The target is an Rsd/AlgQ family anti-sigma factor from Pseudomonadota. Its site is a helical surface where aliphatic and aromatic side chains lie among acidic and other polar ones.

Target sequence: MPHRDPQQQFNAVEELLTRWLKERRELLGKYTEIAVGMDGMLDQEALDLRQRALCQQLVDYVSSGHFEVYLELFEEAESFADGSNVVAAKLMPAIVDTTEIIMAYEEKYTSQDSDKAKVKRDLSSLGEVLESRFLLEDRLIAGLHNSHRRQQS

The starting design was a 90-residue minibinder: SRLLRMRIMVLLLIRFLRRHGLGDPDFEPNVSGLSEEEAEKLVDAFKDKDFGPEALEILKDLAPGIDEDALKEFLEENRDKFDFFFAFFQ

Folding the sequences together gives this model.
Amino acid sequence: MPHRDPQQQFNAVEELLTRWLKERRELLGKYTEIAVGMDGMLDQEALDLRQRALCQQLVDYVSSGHFEVYLELFEEAESFADGSNVVAAKLMPAIVDTTEIIMAYEEKYTSQDSDKAKVKRDLSSLGEVLESRFLLEDRLIAGLHNSHRRQQS
Amino acid sequence: SRLLRMRIMVLLLIRFLRRHGLGDPDFEPNVSGLSEEEAEKLVDAFKDKDFGPEALEILKDLAPGIDEDALKEFLEENRDKFDFFFAFFQ
Repeated sequence: MPHRDPQQQFNAVEELLTRWLKERRELLGKYTEIAVGMDGMLDQEALDLRQRALCQQLVDYVSSGHFEVYLELFEEAESFADGSNVVAAKLMPAIVDTTEIIMAYEEKYTSQDSDKAKVKRDLSSLGEVLESRFLLEDRLIAGLHNSHRRQQS
Repeated sequence: SRLLRMRIMVLLLIRFLRRHGLGDPDFEPNVSGLSEEEAEKLVDAFKDKDFGPEALEILKDLAPGIDEDALKEFLEENRDKFDFFFAFFQ
């Protein structure tokens, strides 16, 4: 891996986080469209379409975290050799646990054979898991990236 | 379950490829019909960064339009990303 100028690396991570957090907001928008419109969603085809859109965003958000964002945070923190990445790695099992729950929701709501009678309960549970995951991810950002902001000039 | 876990890993891996322009961007991968054996072969191929003919056939059913040479190049260029994923997602 090529060595980057620390300020260039910090700025690159800031840009990555900006794009990633925009994806988070888009995901929450699709979640809200289902949650708010549940009383008016009597048509199963309309519900299936919105669920597919939400699930596509869930998978994209989860994938970009695991393959791109978390790695960049860990690599940036490693360059400071202050042990922040060792502490932050302790958060990863909990993040993986939320991934499994999110992907179980995706599998249920993209499967033709799923029992969809419990949409309100499942959506509420998804919301709680997403909130938990975002808190864990914000702790990663705080510990791996934001704590090093003062070291750029 | 093990089967569910393997299907989750495969879907995340395929979506990573799609985000980087590999395969048909309009095709929705469907892992629900994937056997544990097929999923394991795909996961192993991604871990090894080496797709044999059987693993490649399975991948092309799930993600049509993937160019084999582009895949090989992508796996080499992004070795660290795949290693990081598998370090935490067991």

All structures and binding outcomes described here were predicted by computation, and none was measured. The binder met the target mainly through its helices 1 and 4. Each candidate was made by changing the current lead, initially the starting design, and was compared with it.

The first candidate combined K81L and F84K in helix 4, and the modelled interface deteriorated sharply. The binder's Phe84 had rested against target Tyr70, Leu71 and Phe74, whereas Lys84 reached only Leu71. Leu81 kept target Leu71 and exchanged Glu68 for Phe67. Replacing a ring with a charge in a hydrophobic patch was the likely cost, although the changes were not separated. Neither was kept.

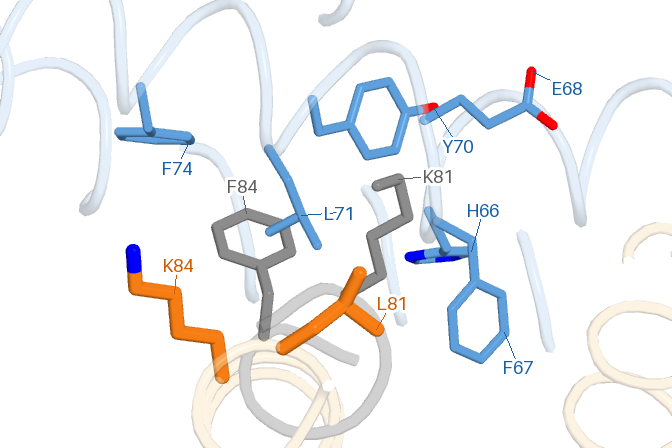
F84K and K81L near target Phe67, Tyr70, Leu71 and Phe74, with old side chains in gray, new ones in orange and target residues in blue. Here and below, any dashes link polar atoms that lie close in one sampled model; only those that persist from model to model count as bonds in the text.

L4F and H20M, both in helix 1, were together predicted to strengthen binding. Leu4 had only grazed target Glu107, while the larger Phe4 lay against both Ala104 and Glu107. Met20 gave up the histidine's hydrogen bond to target Glu68, which formed a salt bridge with binder Arg19 instead. Either the added packing or the new charge pair could have helped. This candidate became the current lead.

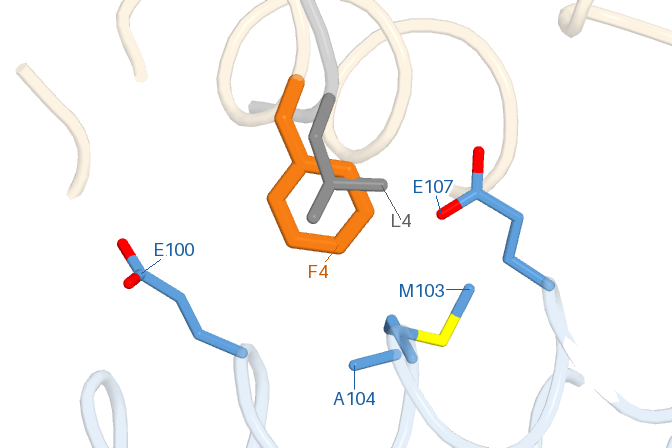
L4F beside target Met103, Ala104 and Glu107.

F16M in helix 1 was predicted to impair binding. The phenylalanine had covered target Phe67 and Glu68. Methionine kept Phe67 and made a backbone hydrogen bond to target Ser63, but Glu68 lost both this neighbour and its salt bridge to binder Arg19. Those losses may have contributed, and the change was dropped.

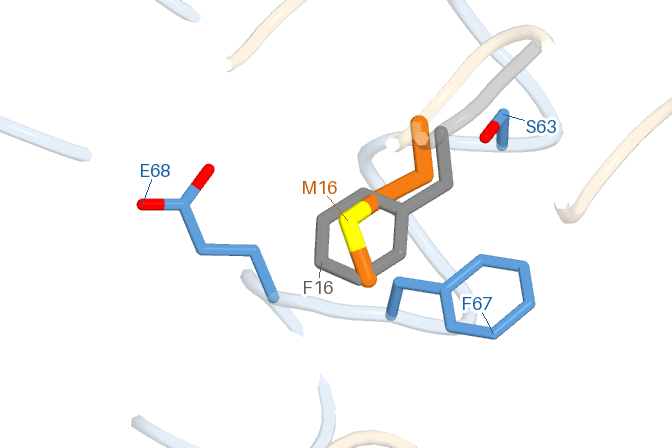
F16M with target Ser63, Phe67 and Glu68.

With D80T and F84Y in helix 4, the modelled interface deteriorated. Thr80 removed a negative charge from beside target Glu75, in principle a relief, but Tyr84 touched only target Leu71 and Phe74, losing Tyr70. The added hydroxyl may have suited this patch poorly, though the effect could not be assigned to either change alone. The current lead stood.

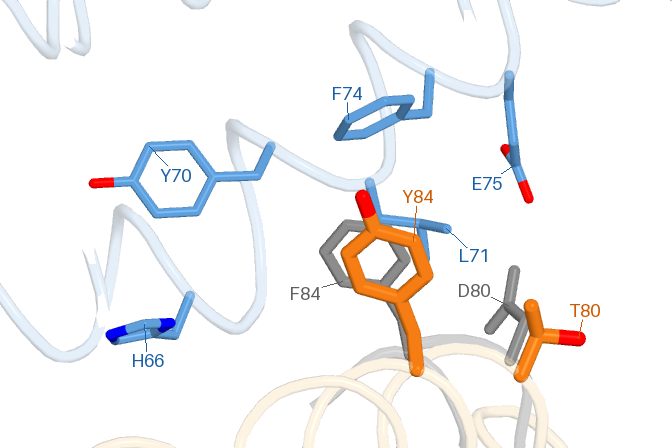
F84Y and D80T near target Tyr70, Leu71, Phe74 and Glu75.

F82A in helix 4 left predicted binding about the same and was not adopted. Phe82 had touched target Phe67, whereas alanine found no lasting partner. Binder Leu13, Phe16 and Phe85 also surrounded that ring, which may have made this contact dispensable.

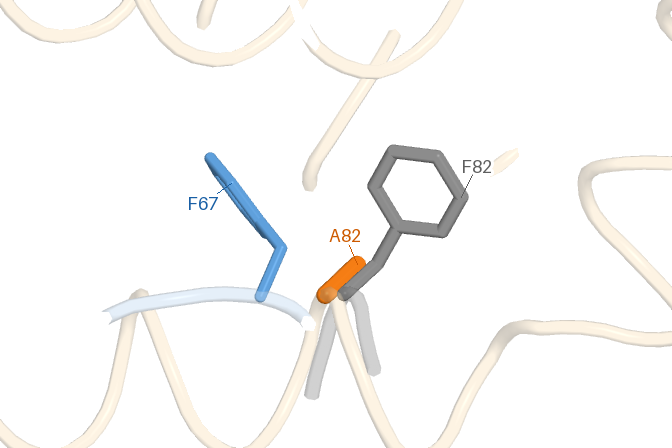
F82A beside target Phe67.

The modelled interface was largely indifferent to F89I, in the loop after helix 4. Isoleucine retained the contacts with target His66 and Val96 but fell short of Thr99, suggesting that a smaller hydrophobic group could do most of the work. The current lead kept Phe89.

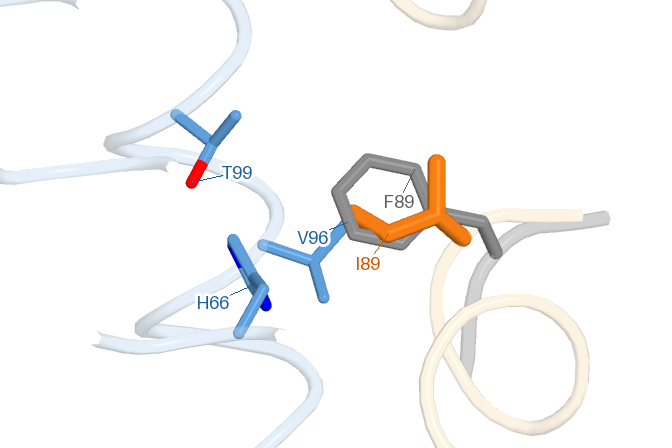
F89I with target His66, Val96 and Thr99.

Pairing L13I with F16D in helix 1 made little difference to predicted binding, and the pair was set aside. Both new residues still touched target Phe67. Asp16 lost the contact with target Glu68, while binder Lys81 moved from target Leu71 to Phe67. The contacts did not readily explain why aspartate was tolerated when methionine was not, although here the salt bridge from binder Arg19 to Glu68 survived.

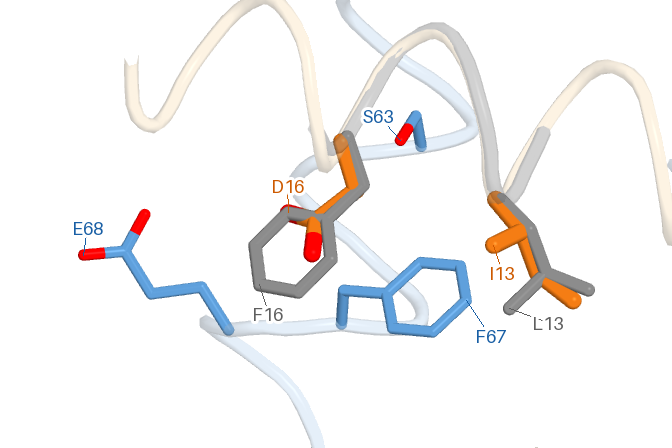
F16D and L13I near target Ser63, Phe67 and Glu68.

L11A in helix 1 was predicted neither to strengthen nor to weaken binding appreciably. Leucine had lain across target Val59 and Met103, while alanine only brushed Met103, and binder Phe4, Leu12 and Phe16 also shed contacts. Why these losses cost so little was unclear. Leu11 stayed.

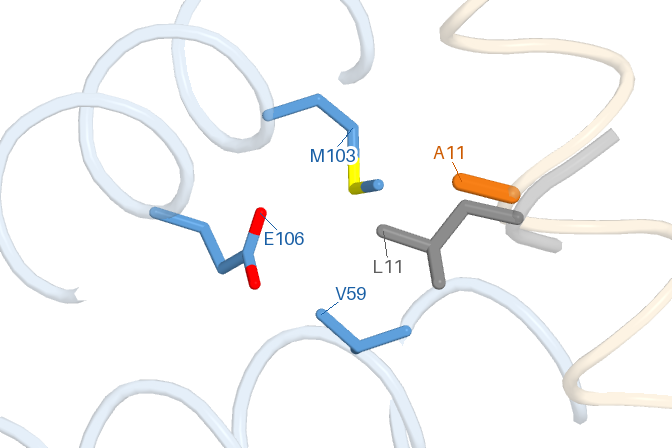
L11A with target Val59, Met103 and Glu106.

After F4R in helix 1, the modelled interface was about as good as before. The ring's packing against target Ala104 and Glu107 gave way to a salt bridge with Glu107, apparently an even trade at this acidic edge. The change was not carried forward.

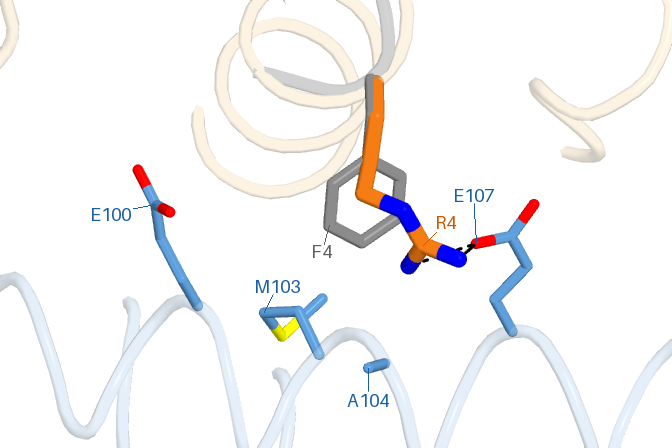
F4R near target Glu100, Ala104 and Glu107.

L13A in helix 1 was predicted to improve binding. Alanine touched target Phe67 just as leucine had, and the only contact lost was a hydrogen bond from binder Arg15 to the backbone of target Gln56. A smaller side chain may have eased crowding around Phe67, but the contacts alone did not account for the gain. This candidate became the current lead, carrying L4F and H20M with it.

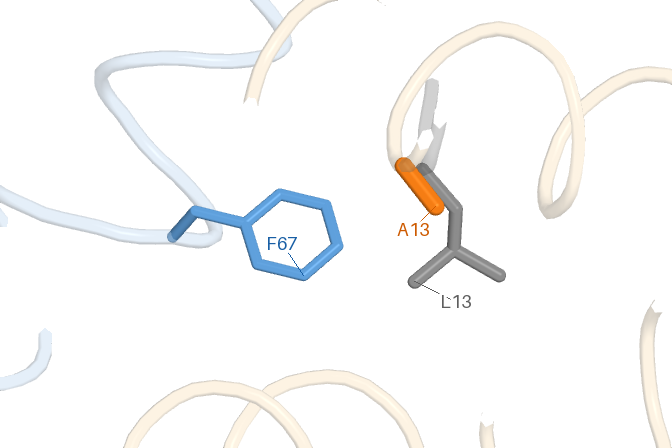
L13A beside target Phe67.

K81I in helix 4 had no clear effect on predicted binding. Lysine had leaned on target Leu71, and isoleucine reached Phe67 as well. More hydrophobic contact with that already well-covered ring seemed to add little, and Lys81 remained.

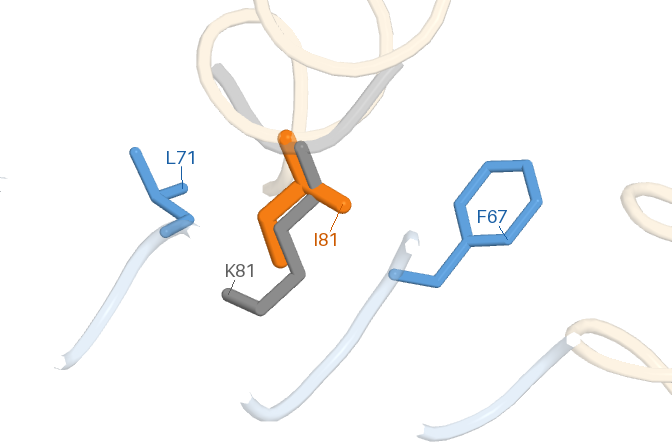
K81I with target Phe67 and Leu71.

The modelled interface held steady with D80S in helix 4. Serine removed the like-charge pairing with target Glu75 but also most of the aspartate's contact with target Leu71. The two effects may have cancelled, or both may have been minor. The current lead was retained.

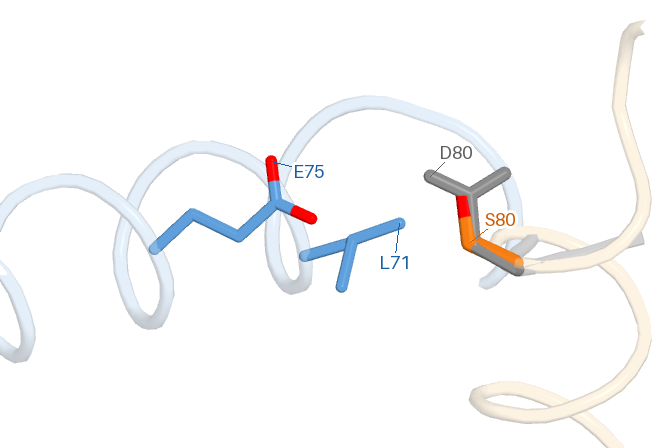
D80S near target Leu71 and Glu75.

A candidate with F16Y in helix 1 and F84I in helix 4 was predicted to weaken binding and was discarded. Tyr16 still covered target Phe67 and Glu68 but lacked the backbone hydrogen bond to Ser63 that Phe16 made in the current lead. Ile84 kept target Leu71 and lost both Tyr70 and Phe74. The loss of aromatic packing was a plausible cause, though a contribution from Tyr16 could not be excluded.

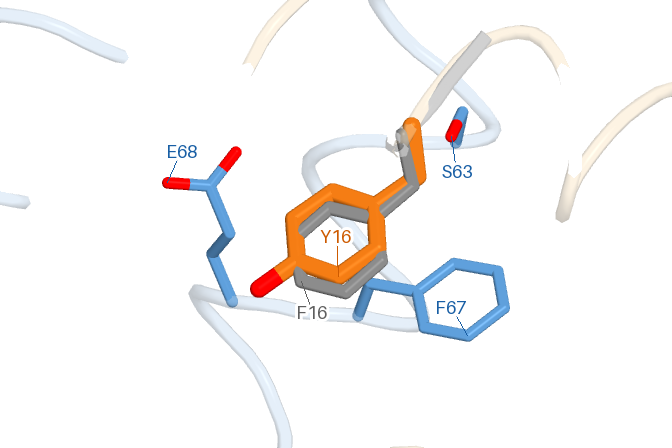
F16Y with target Ser63, Phe67 and Glu68.

Predicted binding was essentially unchanged by R19N in helix 1. The arginine's salt bridge to target Glu68 was replaced by a hydrogen bond from asparagine to target Asp60. The bridge thus appeared dispensable, at least when another polar contact took its place. Arg19 was kept.

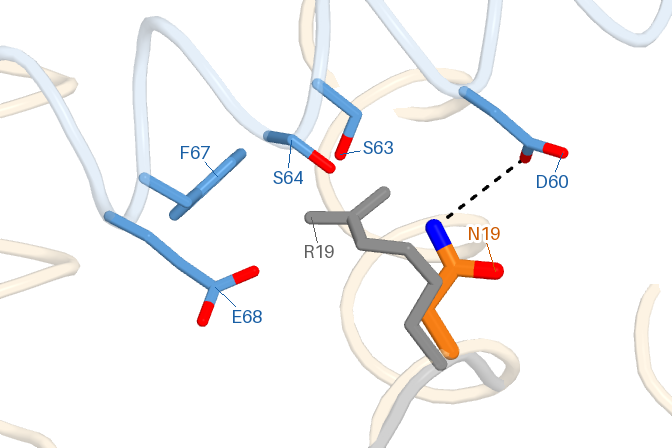
R19N near target Asp60, Ser64 and Glu68.

F88Y in helix 4 neither improved nor impaired the modelled interface to any clear degree. Both rings rested on target Met92, and the hydroxyl found no hydrogen-bond partner on the target. Binder Arg19 gained a salt bridge to target Asp60 without evident benefit, and the change was not taken up.

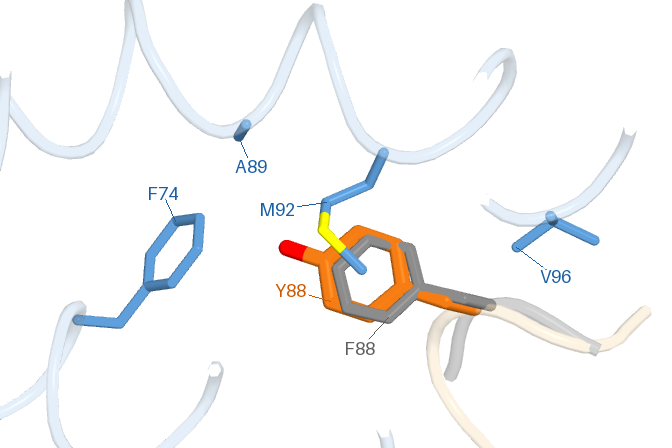
F88Y with target Phe74, Ala89, Met92 and Val96.

Together, L12I in helix 1 and F89L in the terminal loop left predicted binding much as it was. Ile12 preserved the contacts with target Val62, Ser63 and Met103, including the backbone hydrogen bond to Ser63, and added Phe67. Leu89 held target His66 and Val96 but lost Thr99, as isoleucine had. Both changes conserved hydrophobic character, which probably explained the tolerance. Neither was adopted.

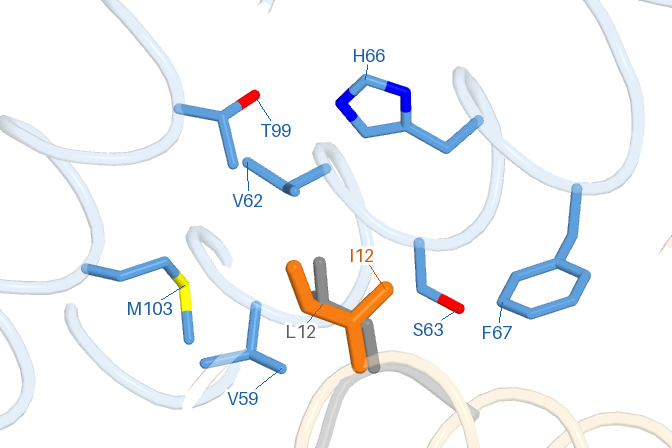
L12I among target Val62, Ser63, Phe67 and Met103.

K81Y in helix 4 gave a modelled interface on a par with the current lead. Where lysine touched only target Leu71, tyrosine also reached Phe67 and Glu68 and hydrogen-bonded to Glu72. The extra contacts brought no evident advantage, and the current lead stayed as it was.

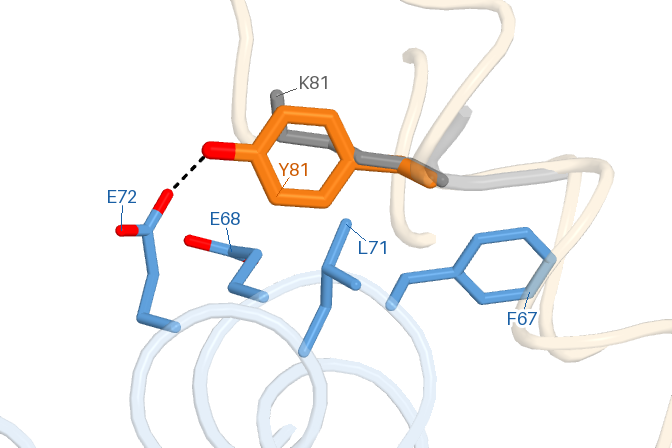
K81Y with target Phe67, Glu68, Leu71 and Glu72.

R15H in helix 1 scarcely altered predicted binding and was not kept. Histidine stayed against target Val59 but lost the arginine's salt bridge to Asp60, and binder Leu11 lost touch with target Val59 and Met103. Surface salt bridges often contribute little because water competes for both charges, which may partly explain the result.

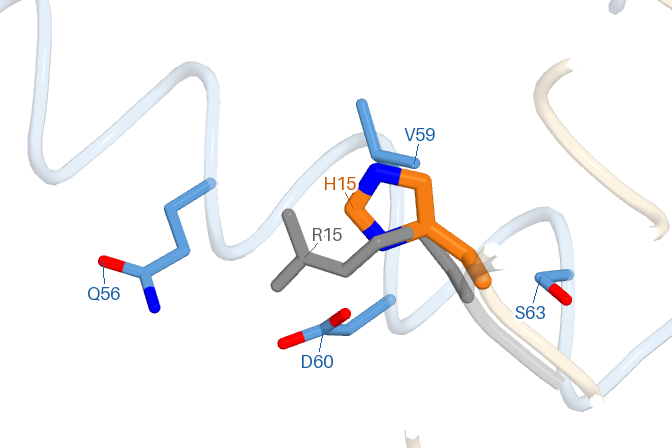
R15H near target Gln56, Val59 and Asp60.

The best design overall carried L4F, L13A and H20M. Its modelled interface was greatly improved over the start and was predicted with confidence.

Final sequence: SRLFRMRIMVLLAIRFLRRMGLGDPDFEPNVSGLSEEEAEKLVDAFKDKDFGPEALEILKDLAPGIDEDALKEFLEENRDKFDFFFAFFQ

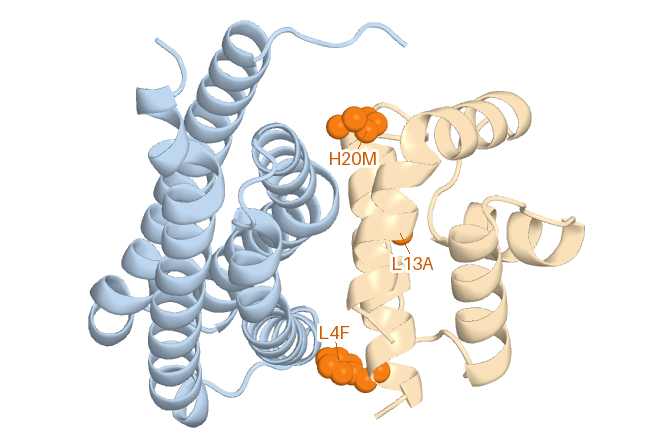
The whole final complex, with the target in pale blue, the binder in pale orange and the side chains that differ from the start as orange spheres.

Overall, the predictions favored a hydrophobic face formed by two helices around target Phe67. On binder helix 1, Ile8 and Leu12 covered target Met103, with Leu12 extending to Val62 and Ser63, while a small Ala13 and an aromatic Phe16 met Phe67. On helix 4, Phe84 lay against target Tyr70, Leu71 and Phe74, and Phe85 against His66 and Phe67. At the acidic rim, binder Arg5 paired with target Glu100. Binder Arg5, Ile8 and Phe85 were never varied, so their roles were inferred from contacts alone. Phe4 and Met20 were favored as a pair, with arginine serving about as well at position 4. Binder position 89 accepted several hydrophobic residues, and positions 11, 15, 19, 80, 81, 82 and 88 tolerated the single changes tried.

The predictions argued most consistently against replacing binder Phe84: every candidate that did so lost contact with target Tyr70 and fared worse, although each carried a second change. They also disfavored methionine at binder position 16 and leucine rather than alanine at position 13.